Fitting a nanobody to a bacterial HicA toxin

How does a binder grip a surface where charged and greasy groups lie side by side? This site on a bacterial addiction module toxin of the HicA family mixes arginines and acidic residues with valine, methionine, histidine and proline. Covering it means displacing water without stranding a charge.

Target sequence: MPRLPRITGDEALRALRKAGWREVRRRGSHVMLHHESRPGRVVVPVHAGTILKPKTLLSILDQAGIDTDQFRGLL

Starting nanobody (VHH): QVQLVESGGGLVQAGGSLRLSCAASGSIFSIIEMGWYRQAPGKQRELVAAIYDNDFLLYGDFVKGRFTISRGNAKNTVYLQMNSLSVEDTAVYYCAANPRDRGGILGDYWGQGTQVTVSS

Modelled complex:
Amino acid sequence: MPRLPRITGDEALRALRKAGWREVRRRGSHVMLHHESRPGRVVVPVHAGTILKPKTLLSILDQAGIDTDQFRGLL
Amino acid sequence: QVQLVESGGGLVQAGGSLRLSCAASGSIFSIIEMGWYRQAPGKQRELVAAIYDNDFLLYGDFVKGRFTISRGNAKNTVYLQMNSLSVEDTAVYYCAANPRDRGGILGDYWGQGTQVTVSS
Repeated sequence: MPRLPRITGDEALRALRKAGWREVRRRGSHVMLHHESRPGRVVVPVHAGTILKPKTLLSILDQAGIDTDQFRGLL
Repeated sequence: QVQLVESGGGLVQAGGSLRLSCAASGSIFSIIEMGWYRQAPGKQRELVAAIYDNDFLLYGDFVKGRFTISRGNAKNTVYLQMNSLSVEDTAVYYCAANPRDRGGILGDYWGQGTQVTVSS
């Protein structure tokens, strides 16, 4: 299994937007995304300059239905 | 195993209305989202309306207040009221749901689709 990238919440949002996810709601530091063509929800915590913890990034990928290799292609 | 059954499609004249319904059945733990997507020939599938488990509502930009999503009495039933229909609304309309469990790989469930045809 390839190593997870070390990225911020903002970088994750940018990558997810390339995959068809768009922001539909914010609550505090948490951004809720919906996909343009399939059901689902992804929640991304965004703190300026803060690298996402590995478990948080893995949860984001699981919510988005993409694996690490697909995700790296969006960075 | 989750099944989605749609009904309510058909042929309608421009300016008319249709009401679509969708019921989810099977071994359901919880559902994060239920909603409606549509696809016209040669176009990408697009969001029409979605309702989330916290009652947050989301509509596609093209809806412009003409459609309303709602829950039925059973929490696993949703309706789409479509008013002021135009020929651009002609498409196959799919009910879709995203259960919460191991939703990543196995999270998307789709109905068979129901045809909506709007004649001028």

Residues are numbered sequentially along each chain, not by an antibody scheme. All structures and shifts in binding come from a computer model's assessment of each variant, not from measurement. Each round alters the baseline, the best design so far.

Round 1. The binder's Phe56, in CDR2, rests against target Val24, Arg25 and Met32. Is F56Y tolerated without loss of affinity?

Prediction: Yes, with affinity about unchanged. Tyr56 hydrogen bonds to the Val24 backbone and still touches Val24 and Arg25, but leaves Met32. Binder Tyr37, Leu47 and Tyr52 also lose interactions with target His34, so gains and losses may cancel. The baseline keeps Phe56.

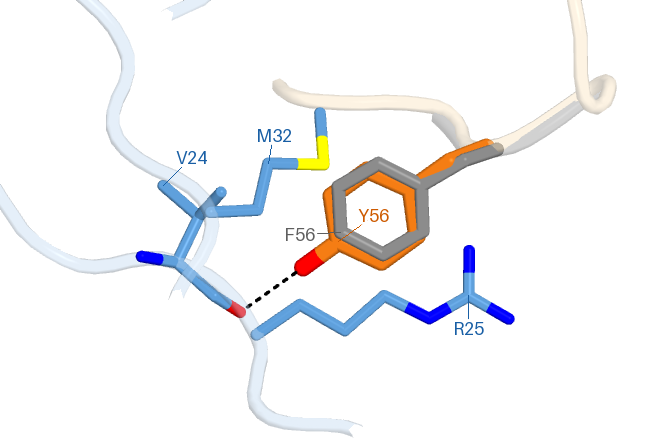
F56Y beside target Val24, Arg25 and Met32, with the old side chain gray, the new one orange and target residues blue. Here and below, any dashes link polar atoms that lie close in one sampled model; a bond that most other predictions lack is treated as absent in the text.

Round 2. Asn98, in CDR3, lies against target Pro39 and Gly40. Does N98E make the binder stick better?

Prediction: No, it makes binding far worse. The model cannot place this variant reliably. A longer, charged side chain may fit poorly against a stretch of loop that offers no countercharge. Asn98 stays.

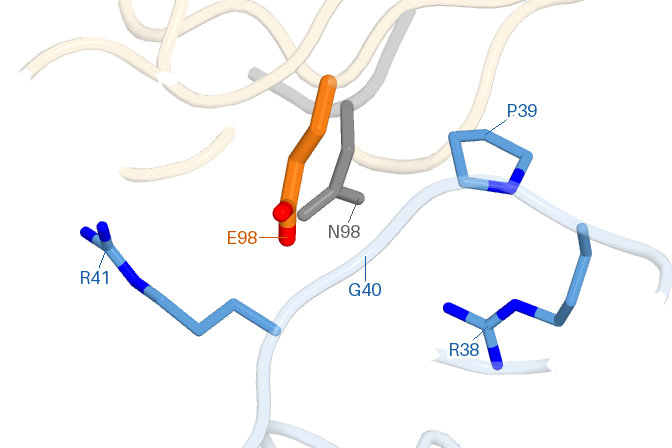
N98E laid onto the earlier design's pose, with target Arg38, Pro39, Gly40 and Arg41.

Round 3. Ile32, in CDR1, leans on target Arg41. With I32Y, is binding tightened or loosened?

Prediction: Loosened, by the look of it. No trustworthy arrangement emerges, though the larger ring could plausibly crowd the arginine. Ile32 stays.

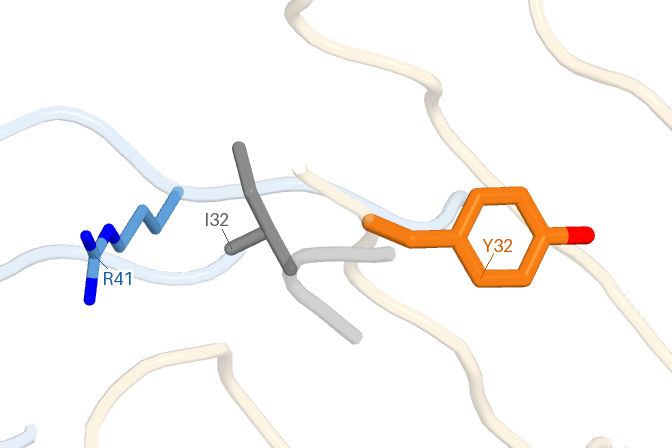
I32Y beside target Arg41.

Round 4. Leu58, in CDR2, contacts target Val24 and His34, while Ala97, in CDR3, only grazes target Pro39. Is L58F+A97V tolerated without loss of affinity?

Prediction: No, affinity falls. The modelled complex is too uncertain to show new contacts. Both changes add bulk that may not fit, but neither can be blamed alone. Both are dropped.

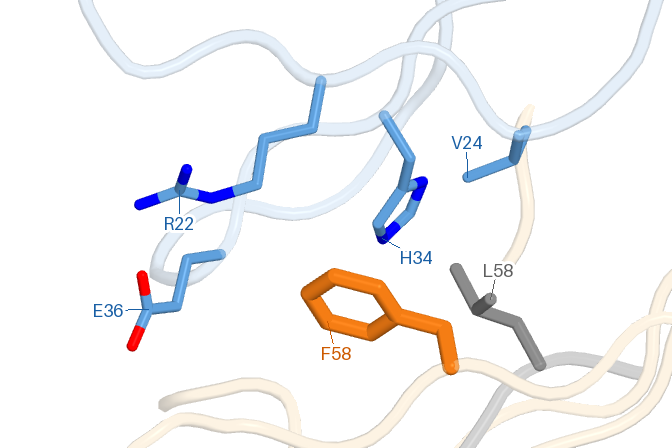
L58F with target Arg22, Val24, His34 and Glu36.

Round 5. Asn54, in CDR2, just brushes target Arg25. Does N54D make the binder stick better?

Prediction: Yes, it improves binding. Asp54 forms a salt bridge with Arg25, and binder Arg100 no longer sits near the like charge of target Arg41. The likely benefit is a negative charge added beside an arginine with almost no alteration in shape. N54D enters the baseline.

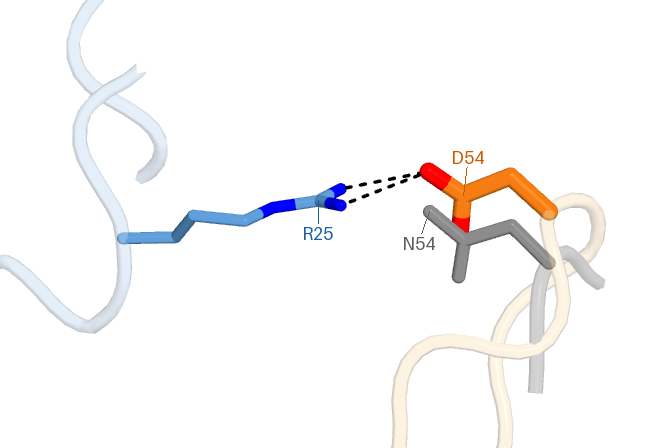
N54D beside target Arg25.

Round 6. The binder's Leu58 still covers Val24 and His34 on the target's strands. With L58D, is binding tightened or loosened?

Prediction: Greatly loosened, it appears. The model finds no dependable placement. This baseline may rely on leucine's nonpolar contact, which a short, charged side chain would not supply. Leu58 stays.

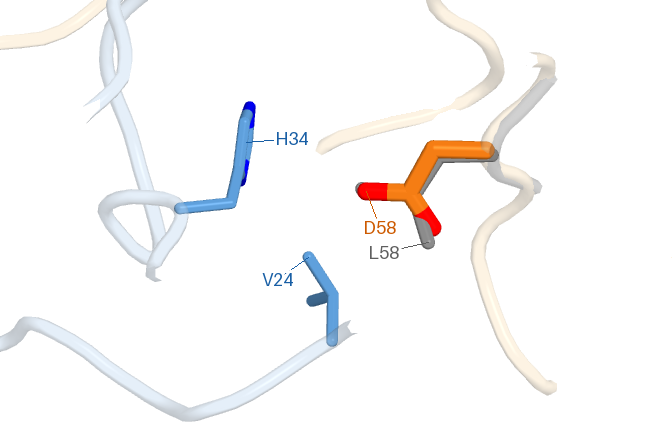
L58D laid onto the earlier design's pose, with target Val24 and His34.

Round 7. Tyr52, in CDR2, touches target Met32 and Arg41 and hydrogen bonds to the backbone of target Gly40. Is Y52F tolerated without loss of affinity?

Prediction: Yes, and affinity even improves. Phe52 gives up the hydrogen bond but touches target His34 as well as Met32 and Arg41. Binder Glu33 also settles against His34, although binder Arg100 again approaches Arg41. Without its hydroxyl, the ring probably seats better among these side chains. Y52F is carried forward.

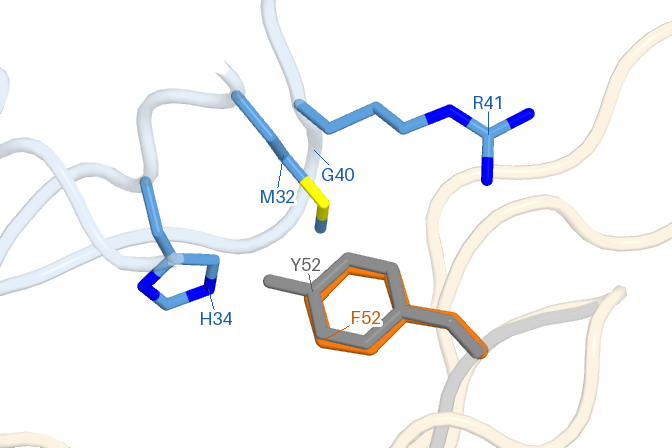
Y52F with target Met32, His34, Gly40 and Arg41.

Round 8. The binder's Asp54 holds its salt bridge to target Arg25. Does D54Y make the binder stick better?

Prediction: No, binding becomes much worse. There is no reliable structure to inspect, but a bulky, neutral ring cannot form the salt bridge, which may explain the drop. Asp54 stays.

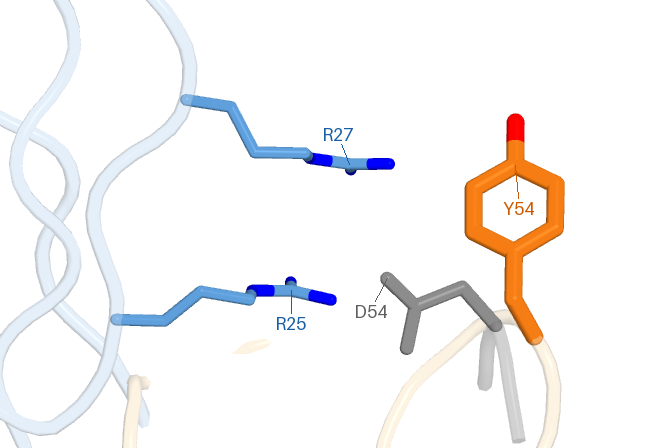
D54Y laid onto the earlier design's pose, with target Arg25 and Arg27.

Round 9. Arg100, in CDR3, sits near another positive charge, target Arg41. With R100Y, is binding tightened or loosened?

Prediction: Seemingly neither. Tyr100 removes the pairing of like charges but makes no consistent target contact, suggesting that the repulsion costs little. The baseline keeps Arg100.

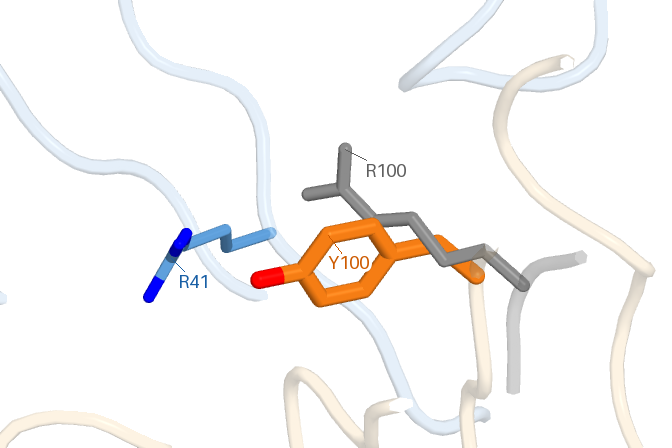
R100Y with target Arg41.

Round 10. Ile105, in CDR3, touches Gln63 on a target helix. Is I105R tolerated without loss of affinity?

Prediction: Yes, with affinity essentially unchanged. Arg105 finds no lasting partner on the target, and binder Arg100 is no longer close to target Arg41. The Gln63 contact seems dispensable. The change is not adopted.

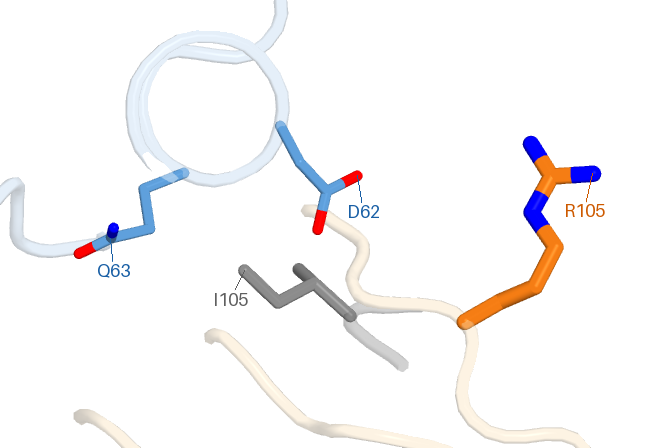
I105R with target Asp62 and Gln63.

Round 11. Asp53, in CDR2, forms a salt bridge with target Arg41, and Asp108, in CDR3, rests on target Pro39. Does D53N+D108I make the binder stick better?

Prediction: No, binding stays roughly where it is. Asn53 hardly reaches Arg41, while Ile108 lies against target Arg38 and Pro39. Binder Asn98 loses touch with target Pro39 and Gly40, and binder Arg100 parts from Arg41. New packing may offset the losses, but the two changes cannot be judged separately. Neither is kept.

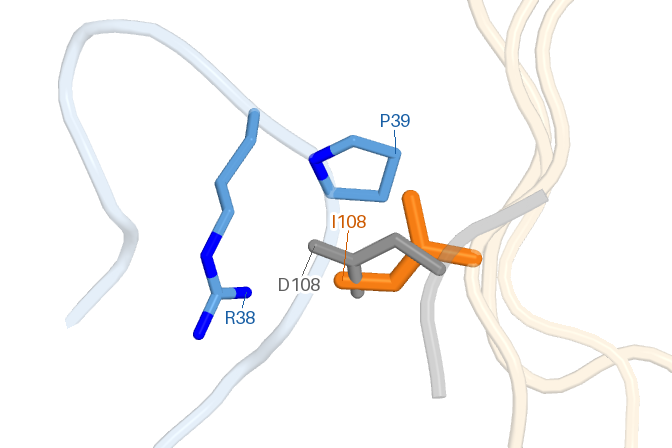
D108I with target Arg38 and Pro39.

Round 12. The binder's Asp54 remains paired with target Arg25. With D54E, is binding tightened or loosened?

Prediction: Loosened sharply, by the look of it. The variant has no convincing modelled position. Because glutamate keeps the charge, its extra length is the likely trouble. Alongside asparagine and tyrosine, this suggests that both charge and short reach matter here. Asp54 stays.

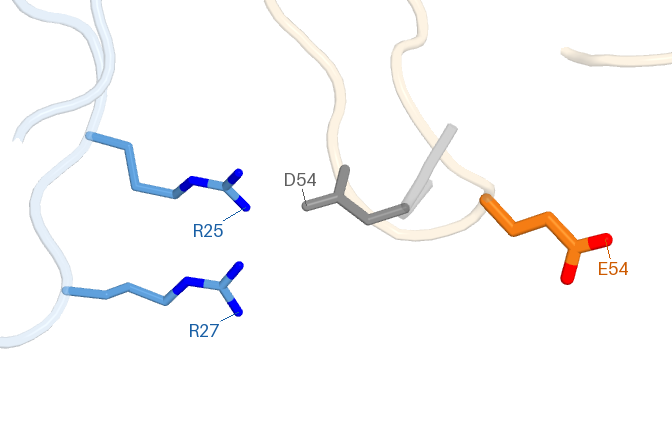
D54E laid onto the earlier design's pose, with target Arg25 and Arg27.

Round 13. In CDR3, Pro99 has no regular contact with the target, and Ile105 touches target Gln63. Is P99I+I105Y tolerated without loss of affinity?

Prediction: Yes, and affinity even rises. Neither new side chain consistently touches the target, so their own contacts do not explain the gain. Elsewhere, binder Arg100 leaves target Arg41 for a salt bridge with target Asp62. Binder Leu47 gains a backbone hydrogen bond to target Glu36, although binder Glu46 now brings a like charge near Glu36. CDR3 may have been reshaped, with neither change creditable alone. Both join the baseline.

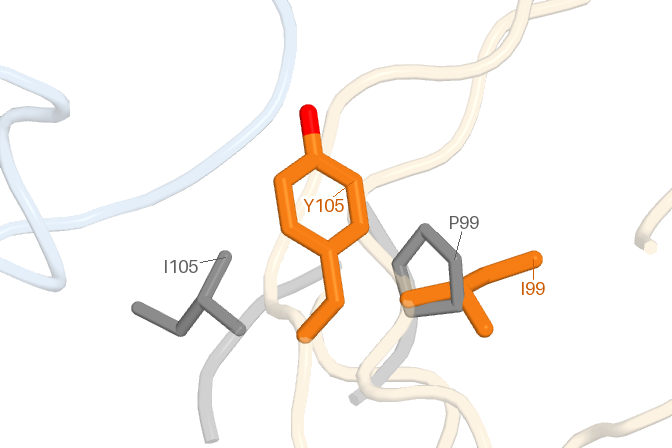
P99I+I105Y with the old binder laid onto the new pose and no target residue near enough to draw.

Round 14. In this baseline, binder Leu58 still rests on target Val24 and His34. Does L58D make this binder stick better?

Prediction: No, binding stays about level. Asp58 forms a salt bridge with target Arg22 and both touches and hydrogen bonds to His34. Binder Tyr37 loses its packing against His34, and the recent Glu46 and Leu47 interactions with target Glu36 disappear. The contrast with round 6 suggests that the intervening changes steady the complex enough for polar contacts to replace leucine's. The baseline keeps Leu58.

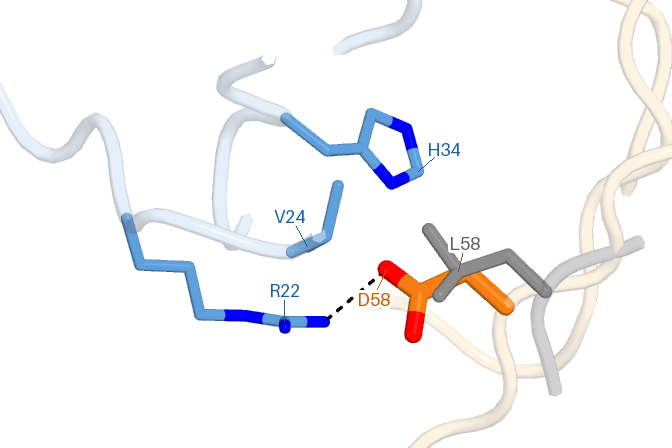
L58D with target Arg22, Val24 and His34.

Round 15. The binder's Phe56 now lies against target Arg25 and Met32. With F56Y, is binding tightened or loosened?

Prediction: Neither, it seems. Tyr56 keeps Arg25 and trades Met32 for a hydrogen bond to the backbone of target Val24, apparently an even exchange, as in round 1. Phe56 stays.

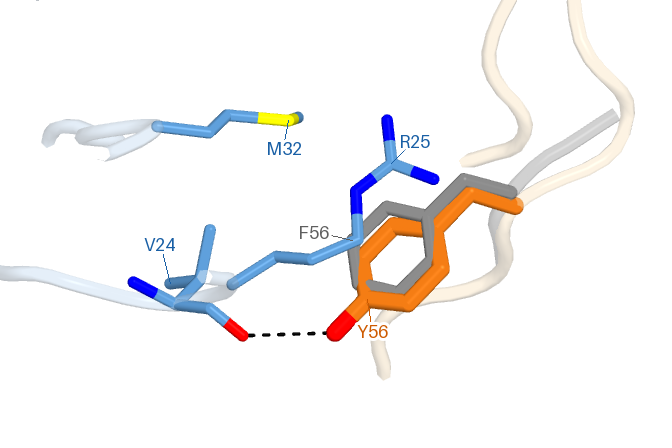
F56Y with target Val24, Arg25 and Met32.

Round 16. The same binder ring, Phe56, contacts target Arg25 and Met32. Is F56W tolerated without loss of affinity?

Prediction: Yes, with affinity much the same. Trp56 keeps both contacts and adds target Val24. The position probably has room for various aromatic rings without rewarding extra size. The baseline is unchanged.

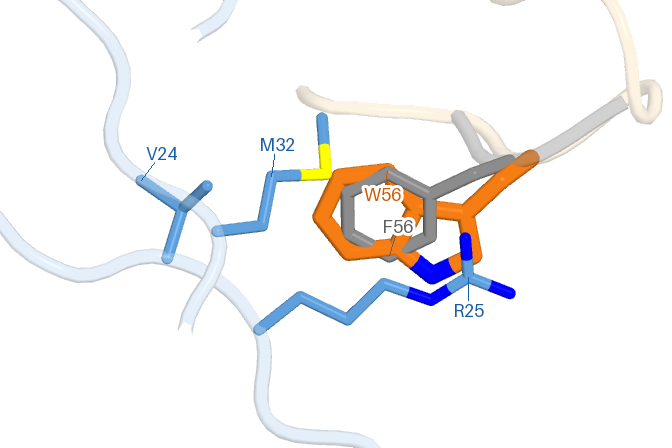
F56W with target Val24, Arg25 and Met32.

The best design overall is the baseline from round 13, which carries Y52F+N54D+P99I+I105Y. Its interface is modelled with confidence, and it is predicted to bind far better than the starting nanobody.

Final sequence: QVQLVESGGGLVQAGGSLRLSCAASGSIFSIIEMGWYRQAPGKQRELVAAIFDDDFLLYGDFVKGRFTISRGNAKNTVYLQMNSLSVEDTAVYYCAANIRDRGGYLGDYWGQGTQVTVSS

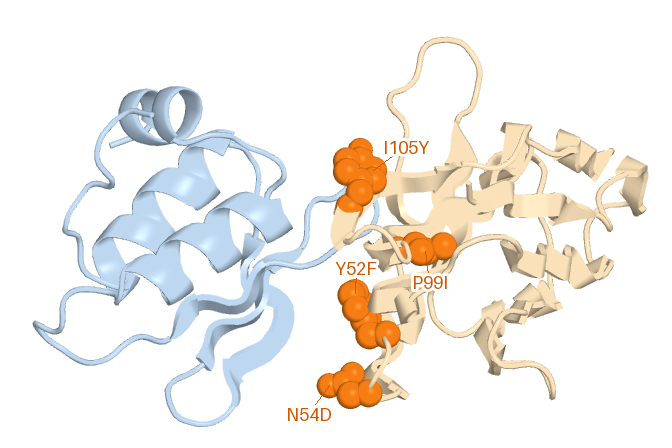
The whole final complex, with the target pale blue, the binder pale orange and side chains that differ from the start as orange spheres.

What, then, does this target want? The predictions favor a CDR2 that combines short acids with nonpolar side chains. The clearest preferences are aspartate at binder position 54, facing target Arg25, and phenylalanine over tyrosine at 52, against target Met32, His34 and Arg41. Binder Asp53 pairs with Arg41, though its worth is not isolated. Position 56 accepts phenylalanine, tyrosine or tryptophan. Leucine at 58 serves throughout, whereas aspartate matches it only in the later baseline.

In the modelled complex, the target's stretch from His34 to Arg41 is held by binder Ile32, Glu33, Ala96, Asn98 and Asp108, together with framework residues Tyr37, Arg45, Leu47 and Trp110. They supply close packing, hydrogen bonds largely to the target's backbone, and a salt bridge from Asp108 to target Arg38, although most are never varied. In CDR3, the predictions favor Ile99 and Tyr105 together, perhaps because they let binder Arg100 reach target Asp62.

The predictions disfavor tyrosine at binder position 32, glutamate at 98, glutamate or tyrosine at 54, and Phe58 combined with Val97. Each puts a larger side chain at the interface. Even on this arginine-rich site, negative charge is expected to help only where its position and reach suit a partner.